Designing a minibinder against a CtsR family transcriptional regulator

This site on a CtsR family transcriptional regulator from Bacillota poses a problem of mixed chemistry. Its largely helical surface intersperses greasy side chains with acidic and basic ones, so a binder has to cover the former while accommodating the charges beside them. All structures here are modeled, and every effect on binding is a prediction drawn from those models, not a measurement.

The target sequence is MADSIELYLKQLLELSTREYILIQRGDLAVKFNCVPSQINYVLSTRFTPEKGFLVESRRGGGGYIRIIKIKGFKSRDLSVIIKDLRDKELSKEQAADIIYSLYQEKIITRREAKIMEGAVEMVDSLSSQLPSGKGKEVNKELLLTMLEAILKDK

The starting binder, 64 residues long, is PTVAELERMTPVELLISGRRHAKATGQYSWDGPSDSDEPAAVAARRMLETYRVVFRAKVRRLAQ

Co-folded model of the target and the binder:
């Protein structure tokens, strides 16, 4: 039951062209043939800020609720990624994976991602001439340098 | 992977793991994931969205 309600709400959010949905608690209770406390349980456990959501309710009972999907990233979000990267060593494939994922999350633009991919490929070609084990550190340092430049420009 | 397992990962680990999962399930196009209605494709897209949601929540919390 709770998983079905969660999936339904997440699907509505996924289809929304906005970053939120408005629903009436009563409509959910009818749709899933459940009590309001089950709806409140799902909202309080599955739709938290830690899971990427904000739930706003103006009234108890049959009033509407707004579920907001946290969107976008600010400069400080990129700083979190940069800090985490400092403790990593990266293969070429992992660096490319990170670049793509940052683009998909809209942290970097498509143009930035394509430029960064090119840089990673070039450095990997050159790194074949380095002592064993140094290539992963070079990949990490390259990615950090590029992301720090992007962060400063924001 | 379970939500609990994802929540123990760092942001970078989530990006790497999610991308690897996307590649393994054919959901890795620059143009976005597949529109297929096949059960496996639907399940793959659902898991990738879970990765993204967990990632976003974790980054937001750490940025505060």
């Amino acid at each position: 039951m709770a998983d079905s309600i969660e999936l339904y709400l997440k699907q509505l959010l996924e289809l929304s062209t906005r970053e939120y949905i408005l629903i009436q608690r009563g409509d959910l209770a009818v749709k899933f043939n459940c009590v309001p406390s089950q709806i409140n349980y799902v909202l309080s456990t599955r739709f938290t800020p830690e899971k990427g959501f904000l739930v706003e309710s103006r009234r108890g009972g049959g009033g509407y609720i707004r579920i907001i999907k946290i969107k976008g990233f600010k400069s400080r979000d990129l700083s979190v990624i940069i800090k985490d990267l400092r403790d990593k060593e990266l293969s070429k494939e992992q660096a490319a994976d990170i670049i793509y994922s940052l683009y998909q999350e809209k942290i970097i633009t498509r143009r930035e991602a394509k430029i960064m991919e090119g840089a990673v490929e070039m450095v990997d070609s050159l790194s074949s001439q380095l002592p064993s084990g140094k290539g992963k550190e070079v990949n990490k340092e390259l990615l950090l340098t590029m992301l720090e430049a992007i962060l400063k420009d924001k | 992977p379970t939500v609990a397992e994802l929540e123990r990962m760092t942001p970078v680990e989530l990006l790497i793991s999610g991308r690897r999962h996307a590649k393994a399930t054919g959901q890795y196009s620059w143009d976005g994931p597949s529109d297929s209605d096949e059960p496996a494709a639907v399940a793959a897209r659902r898991m990738l969205e879970t990765y993204r949601v967990v990632f976003r929540a974790k980054v937001r919390r750490l940025a505060q």

The binder meets the target through helix 2, helix 3 and the loop between them. Each round makes a mutation in the incumbent, the best design so far, and is judged against it. Mutations always refer to binder residues.

Round 1 tests Y28D, at a loop tyrosine that only grazes target Y100. The mutant is predicted to bind more tightly and becomes the incumbent. D28 has just as little contact with Y100, but binder R20 gains a salt bridge to target D97. Any benefit is probably indirect, perhaps through how the loop settles.

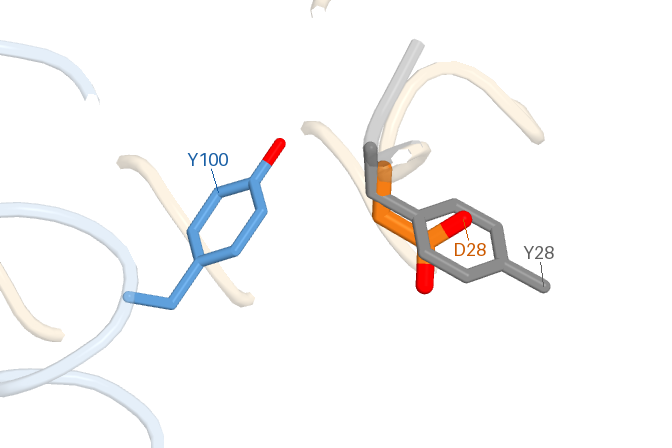
Y28D beside target Y100, with the old side chain in gray, the new one in orange and target residues in blue. Here and below, any dashes link polar atoms that lie close in one sampled model; the text counts only contacts that most of the models share.

Round 2 makes I16T in helix 2, where the isoleucine rests against target Q94 and I98. This is expected to reduce affinity. Threonine keeps the I98 contact but loses Q94, and the bridge from binder R20 to target D97 disappears. A smaller, more polar side chain likely covers this patch less well.

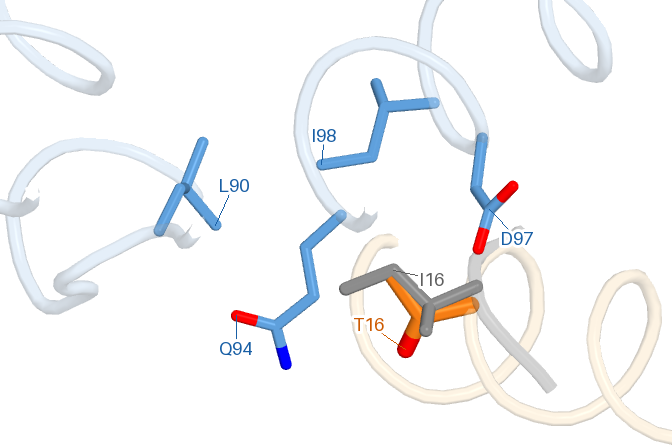
I16T with target L90, Q94, D97 and I98.

In round 3, V12L alters a helix 2 valine that nestles among target D84, L85, K88 and I98 and hydrogen-bonds to D84 through its backbone. The mutant underperforms in silico. Leucine keeps all these partners, but binder T10 and E13 lose packing contacts and binder R19 loses its salt bridge to target D97. The extra bulk may nudge the helix out of place.

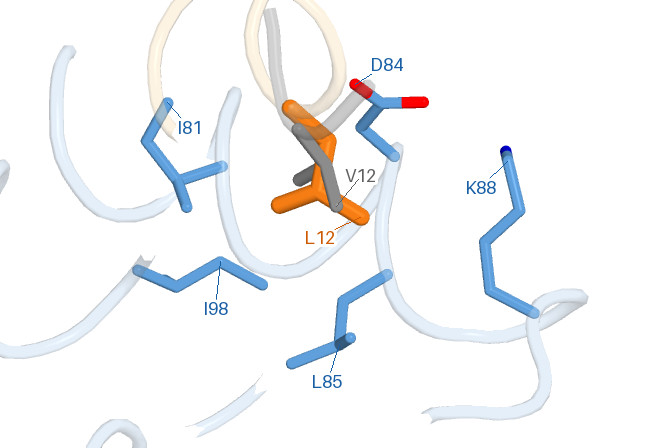
V12L among target I81, D84, L85, K88 and I98.

Round 4 brings R19I to helix 2. The arginine lies against target D97 and Y100 and forms a salt bridge with D97. The mutant is predicted to bind far more weakly. Isoleucine still touches both residues but cannot pair with the acid. The bridge from binder R20 also goes, as does a backbone hydrogen bond from binder W30 to target Q104. Placing hydrocarbon against a carboxylate while removing its partners is plausibly costly.

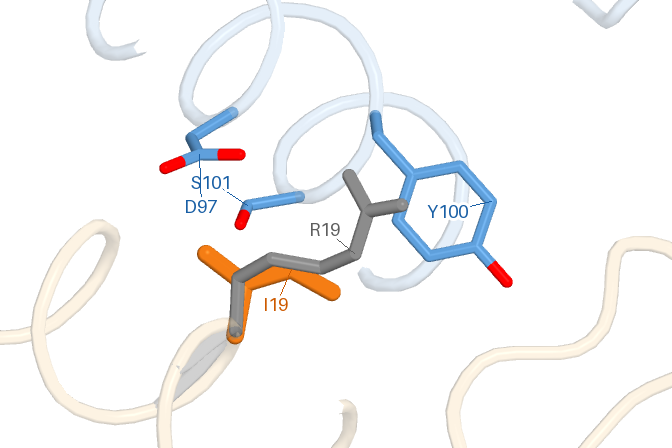
R19I with target D97, Y100 and S101, the old binder overlaid on the new pose.

Round 5 tries R19Q, replacing the same arginine on target D97 and Y100. The change is predicted to be harmful. Glutamine preserves the packing, but the salt bridge and binder W30's bond to target Q104 are lost. Polarity without charge seems to be insufficient.

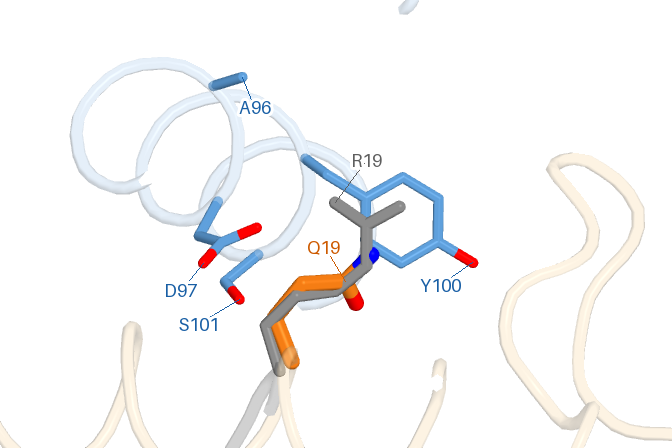
R19Q with target A96, D97, Y100 and S101.

Round 6 exchanges that D97-pairing arginine for an aromatic residue, R19Y. It underperforms the incumbent in silico. Tyrosine also lies against target D97 and Y100, with the same two polar links missing. The three neutral replacements all retain the packing, which points to the positive charge as what they lack.

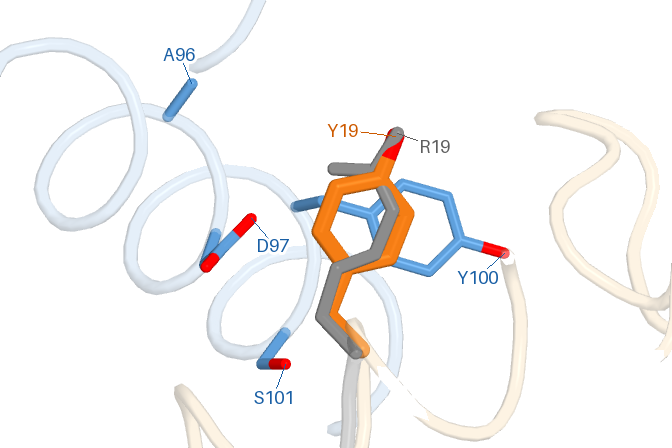
R19Y with target A96, D97, Y100 and S101.

Round 7 moves to the end of helix 3 with L62F, where the leucine leans on target V80. Weaker binding is predicted. Phenylalanine finds no partner beyond V80, while binder V59 loses contact with target F73 and binder T10 stops packing against target D84. The larger ring may disturb the fit without covering anything new.

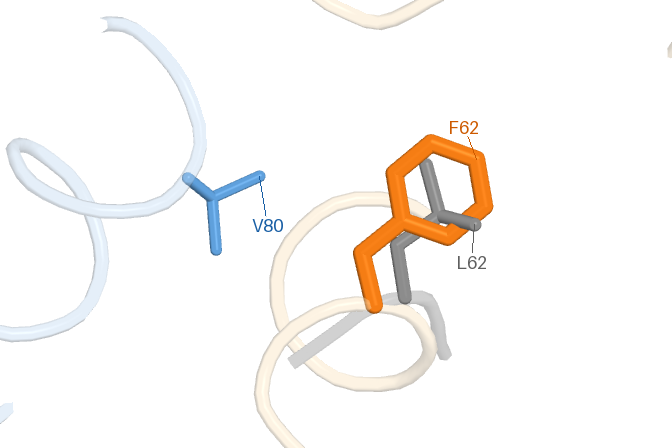
L62F beside target V80.

In round 8 the mutation is L15R. This helix 2 leucine sits against target S101 and L102, with a backbone hydrogen bond to S101. The change is expected to reduce affinity sharply. Arginine reaches target I81, hydrogen-bonds to S101 and even forms a salt bridge with E105, but it gives up L102, and binder F55 loses target I107. The new ion pair probably cannot repay the cost of pushing a charge into a hydrophobic part of the interface.

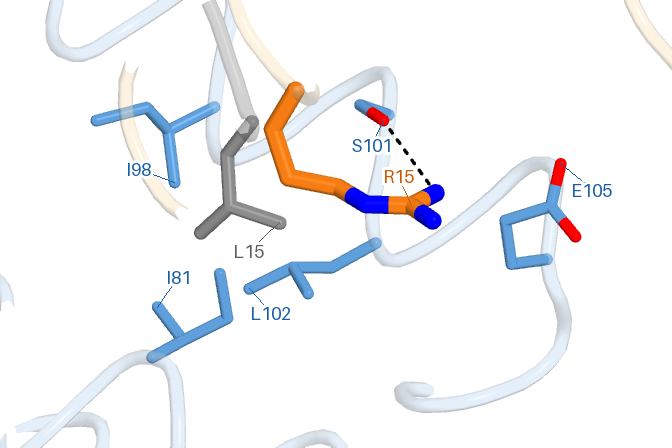
L15R among target I81, I98, S101, L102 and E105.

Round 9 tests S29G, at a loop serine whose backbone hydrogen-bonds to target Y100. The mutant is predicted to bind more weakly. That bond survives and binder W30 gains contact with target R110, but the bridge from binder R20 to target D97 is lost. Glycine may leave the loop too flexible.

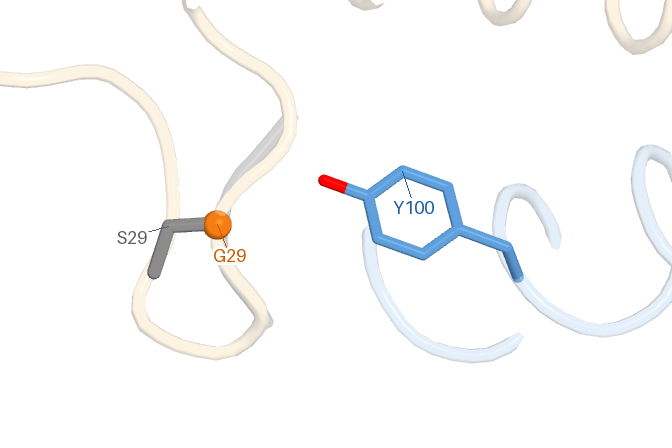
S29G beside target Y100, the old binder overlaid on the new pose.

Round 10 introduces R52P in helix 3, where the incumbent's arginine rests against target E105. This mutation is predicted to be harmful. Proline hardly reaches E105. It offers the acid no hydrogen-bond donor and may also strain the helix.

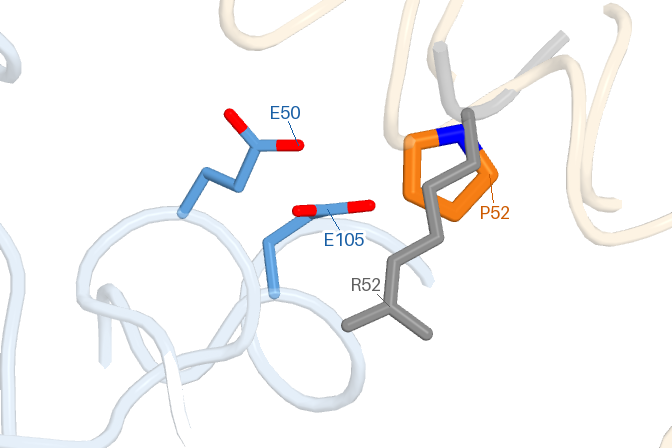
R52P with target E50 and E105.

Round 11 makes R60Q, at a helix 3 arginine that forms a salt bridge with target D77. The change is predicted to be harmless but no improvement, so the incumbent stays. Glutamine only brushes target E19 and I70, suggesting that the lost bridge contributes little.

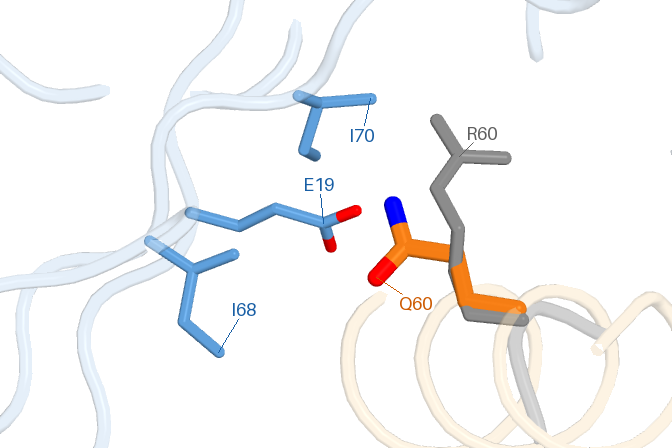
R60Q with target E19, I68 and I70, the old binder overlaid on the new pose.

Round 12 tries D31W, at a loop aspartate in marginal contact with target R110. The mutant underperforms in silico. Tryptophan finds no stable partner on the target, so it probably adds exposed greasy surface while removing a mild attraction to R110.

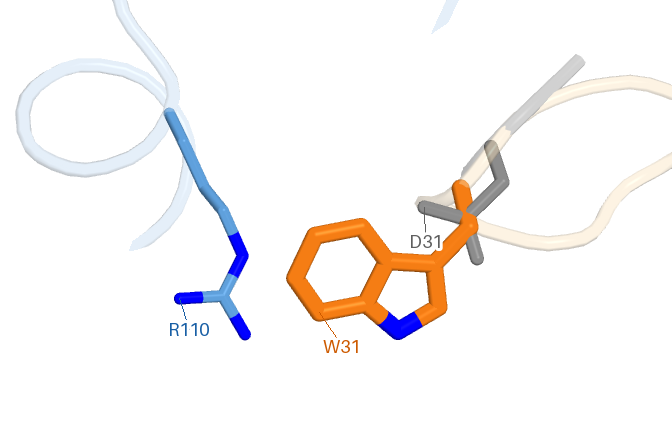
D31W near target R110.

Round 13 returns to the arginine resting on target E105, with R52S. This is expected to enhance affinity, and the new incumbent carries Y28D+R52S. Serine hydrogen-bonds to E105, and binder I16 gains contact with target D97. Taken with the proline result, this suggests that a short, well-placed donor suits the position and that a positive charge is unnecessary.

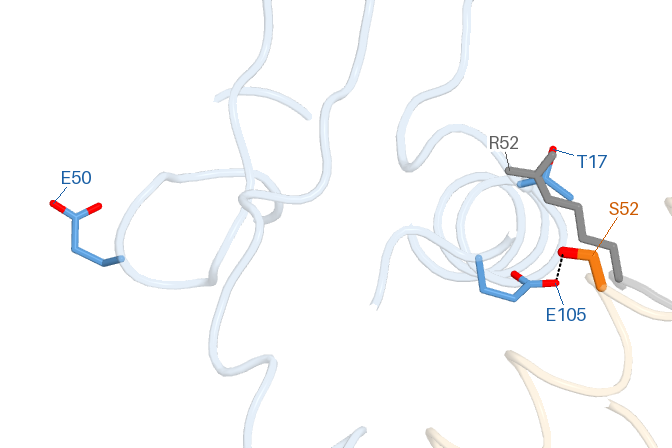
R52S with target T17, E50 and E105.

Round 14 tests R19K. In the current incumbent, the arginine still lies against target D97 and Y100 but no longer forms the salt bridge. The mutant outperforms it in silico and takes over, with all three mutations carried forward. Lysine keeps both contacts and restores the bridge to D97, while the binder shifts its pose and its R60 leaves target D77. As the neutral replacements suggested, charge appears to matter here, and lysine may present it with better geometry.

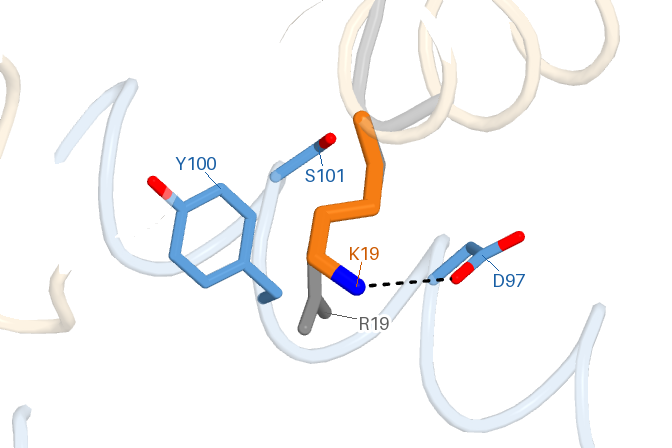
R19K with target D97, Y100 and S101, the old binder overlaid on the new pose.

Round 15 makes R60Y. The arginine now pairs with target E19 but also sits near the like charge of target K71. Predicted affinity is essentially unchanged, and the incumbent stands. Tyrosine makes no lasting target contact. Losing an attraction and a repulsion together may even out, and, as with glutamine, little seems to depend on this position.

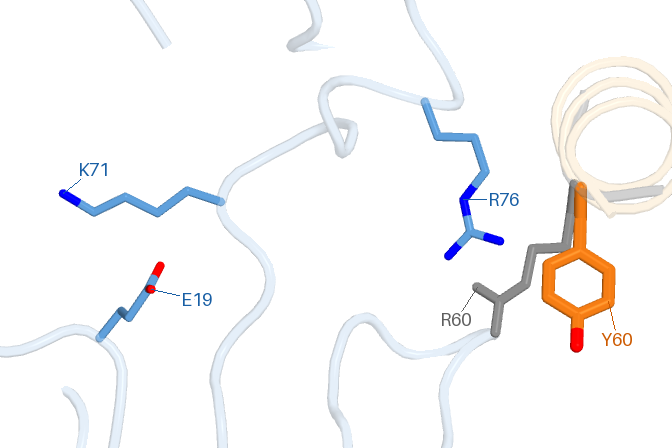
R60Y with target E19, K71 and R76.

Round 16 tests F55V in helix 3, where the phenylalanine spans target I81, E105 and I107. The mutation is expected to reduce affinity. Valine retains only a glancing contact with E105, and the pose shifts, bringing binder L15 onto target I81 and taking binder E13 off target K88. Valine is probably too small to fill the space the ring occupied.

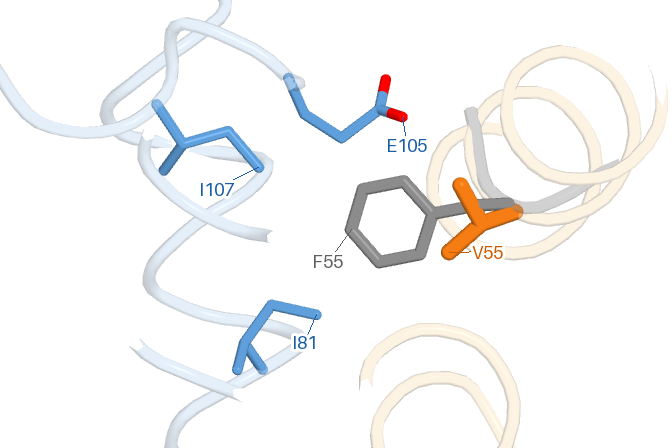
F55V with target I81, E105 and I107.

The best design overall is Y28D+R19K+R52S, which is predicted to bind far more tightly than the starting binder and has a confidently modeled interface.

Its sequence is PTVAELERMTPVELLISGKRHAKATGQDSWDGPSDSDEPAAVAARRMLETYSVVFRAKVRRLAQ

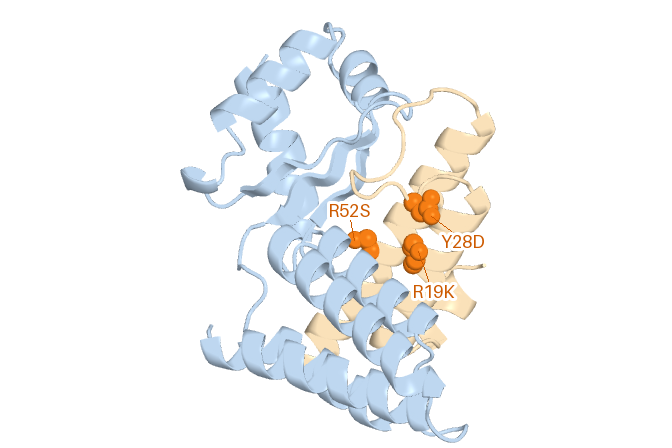
The final complex, with the target in pale blue, the binder in pale orange and side chains that differ from the start as orange spheres.

The predictions favor a binder with closely fitted hydrophobic side chains at the center: valine at 12 against target L85 and I98, leucine at 15 against L102, isoleucine at 16 against Q94 and I98, phenylalanine at 55 over I81 and I107, and leucine at 62 on V80. Binder W30, never mutated, adds a broad contact with target Y100, Y103, A113 and K114. Around these, the models prefer a positive charge at 19, best supplied by lysine, for target D97, and a small hydrogen-bond donor at 52 for target E105. In the loop they prefer aspartate at 28 and the original S29 and D31, while position 60 tolerates both replacements tried. They argue against a charge at 15, a neutral residue at 19, extra bulk at 12, 31 or 62, smaller side chains at 16 or 55, glycine at 29 and proline at 52.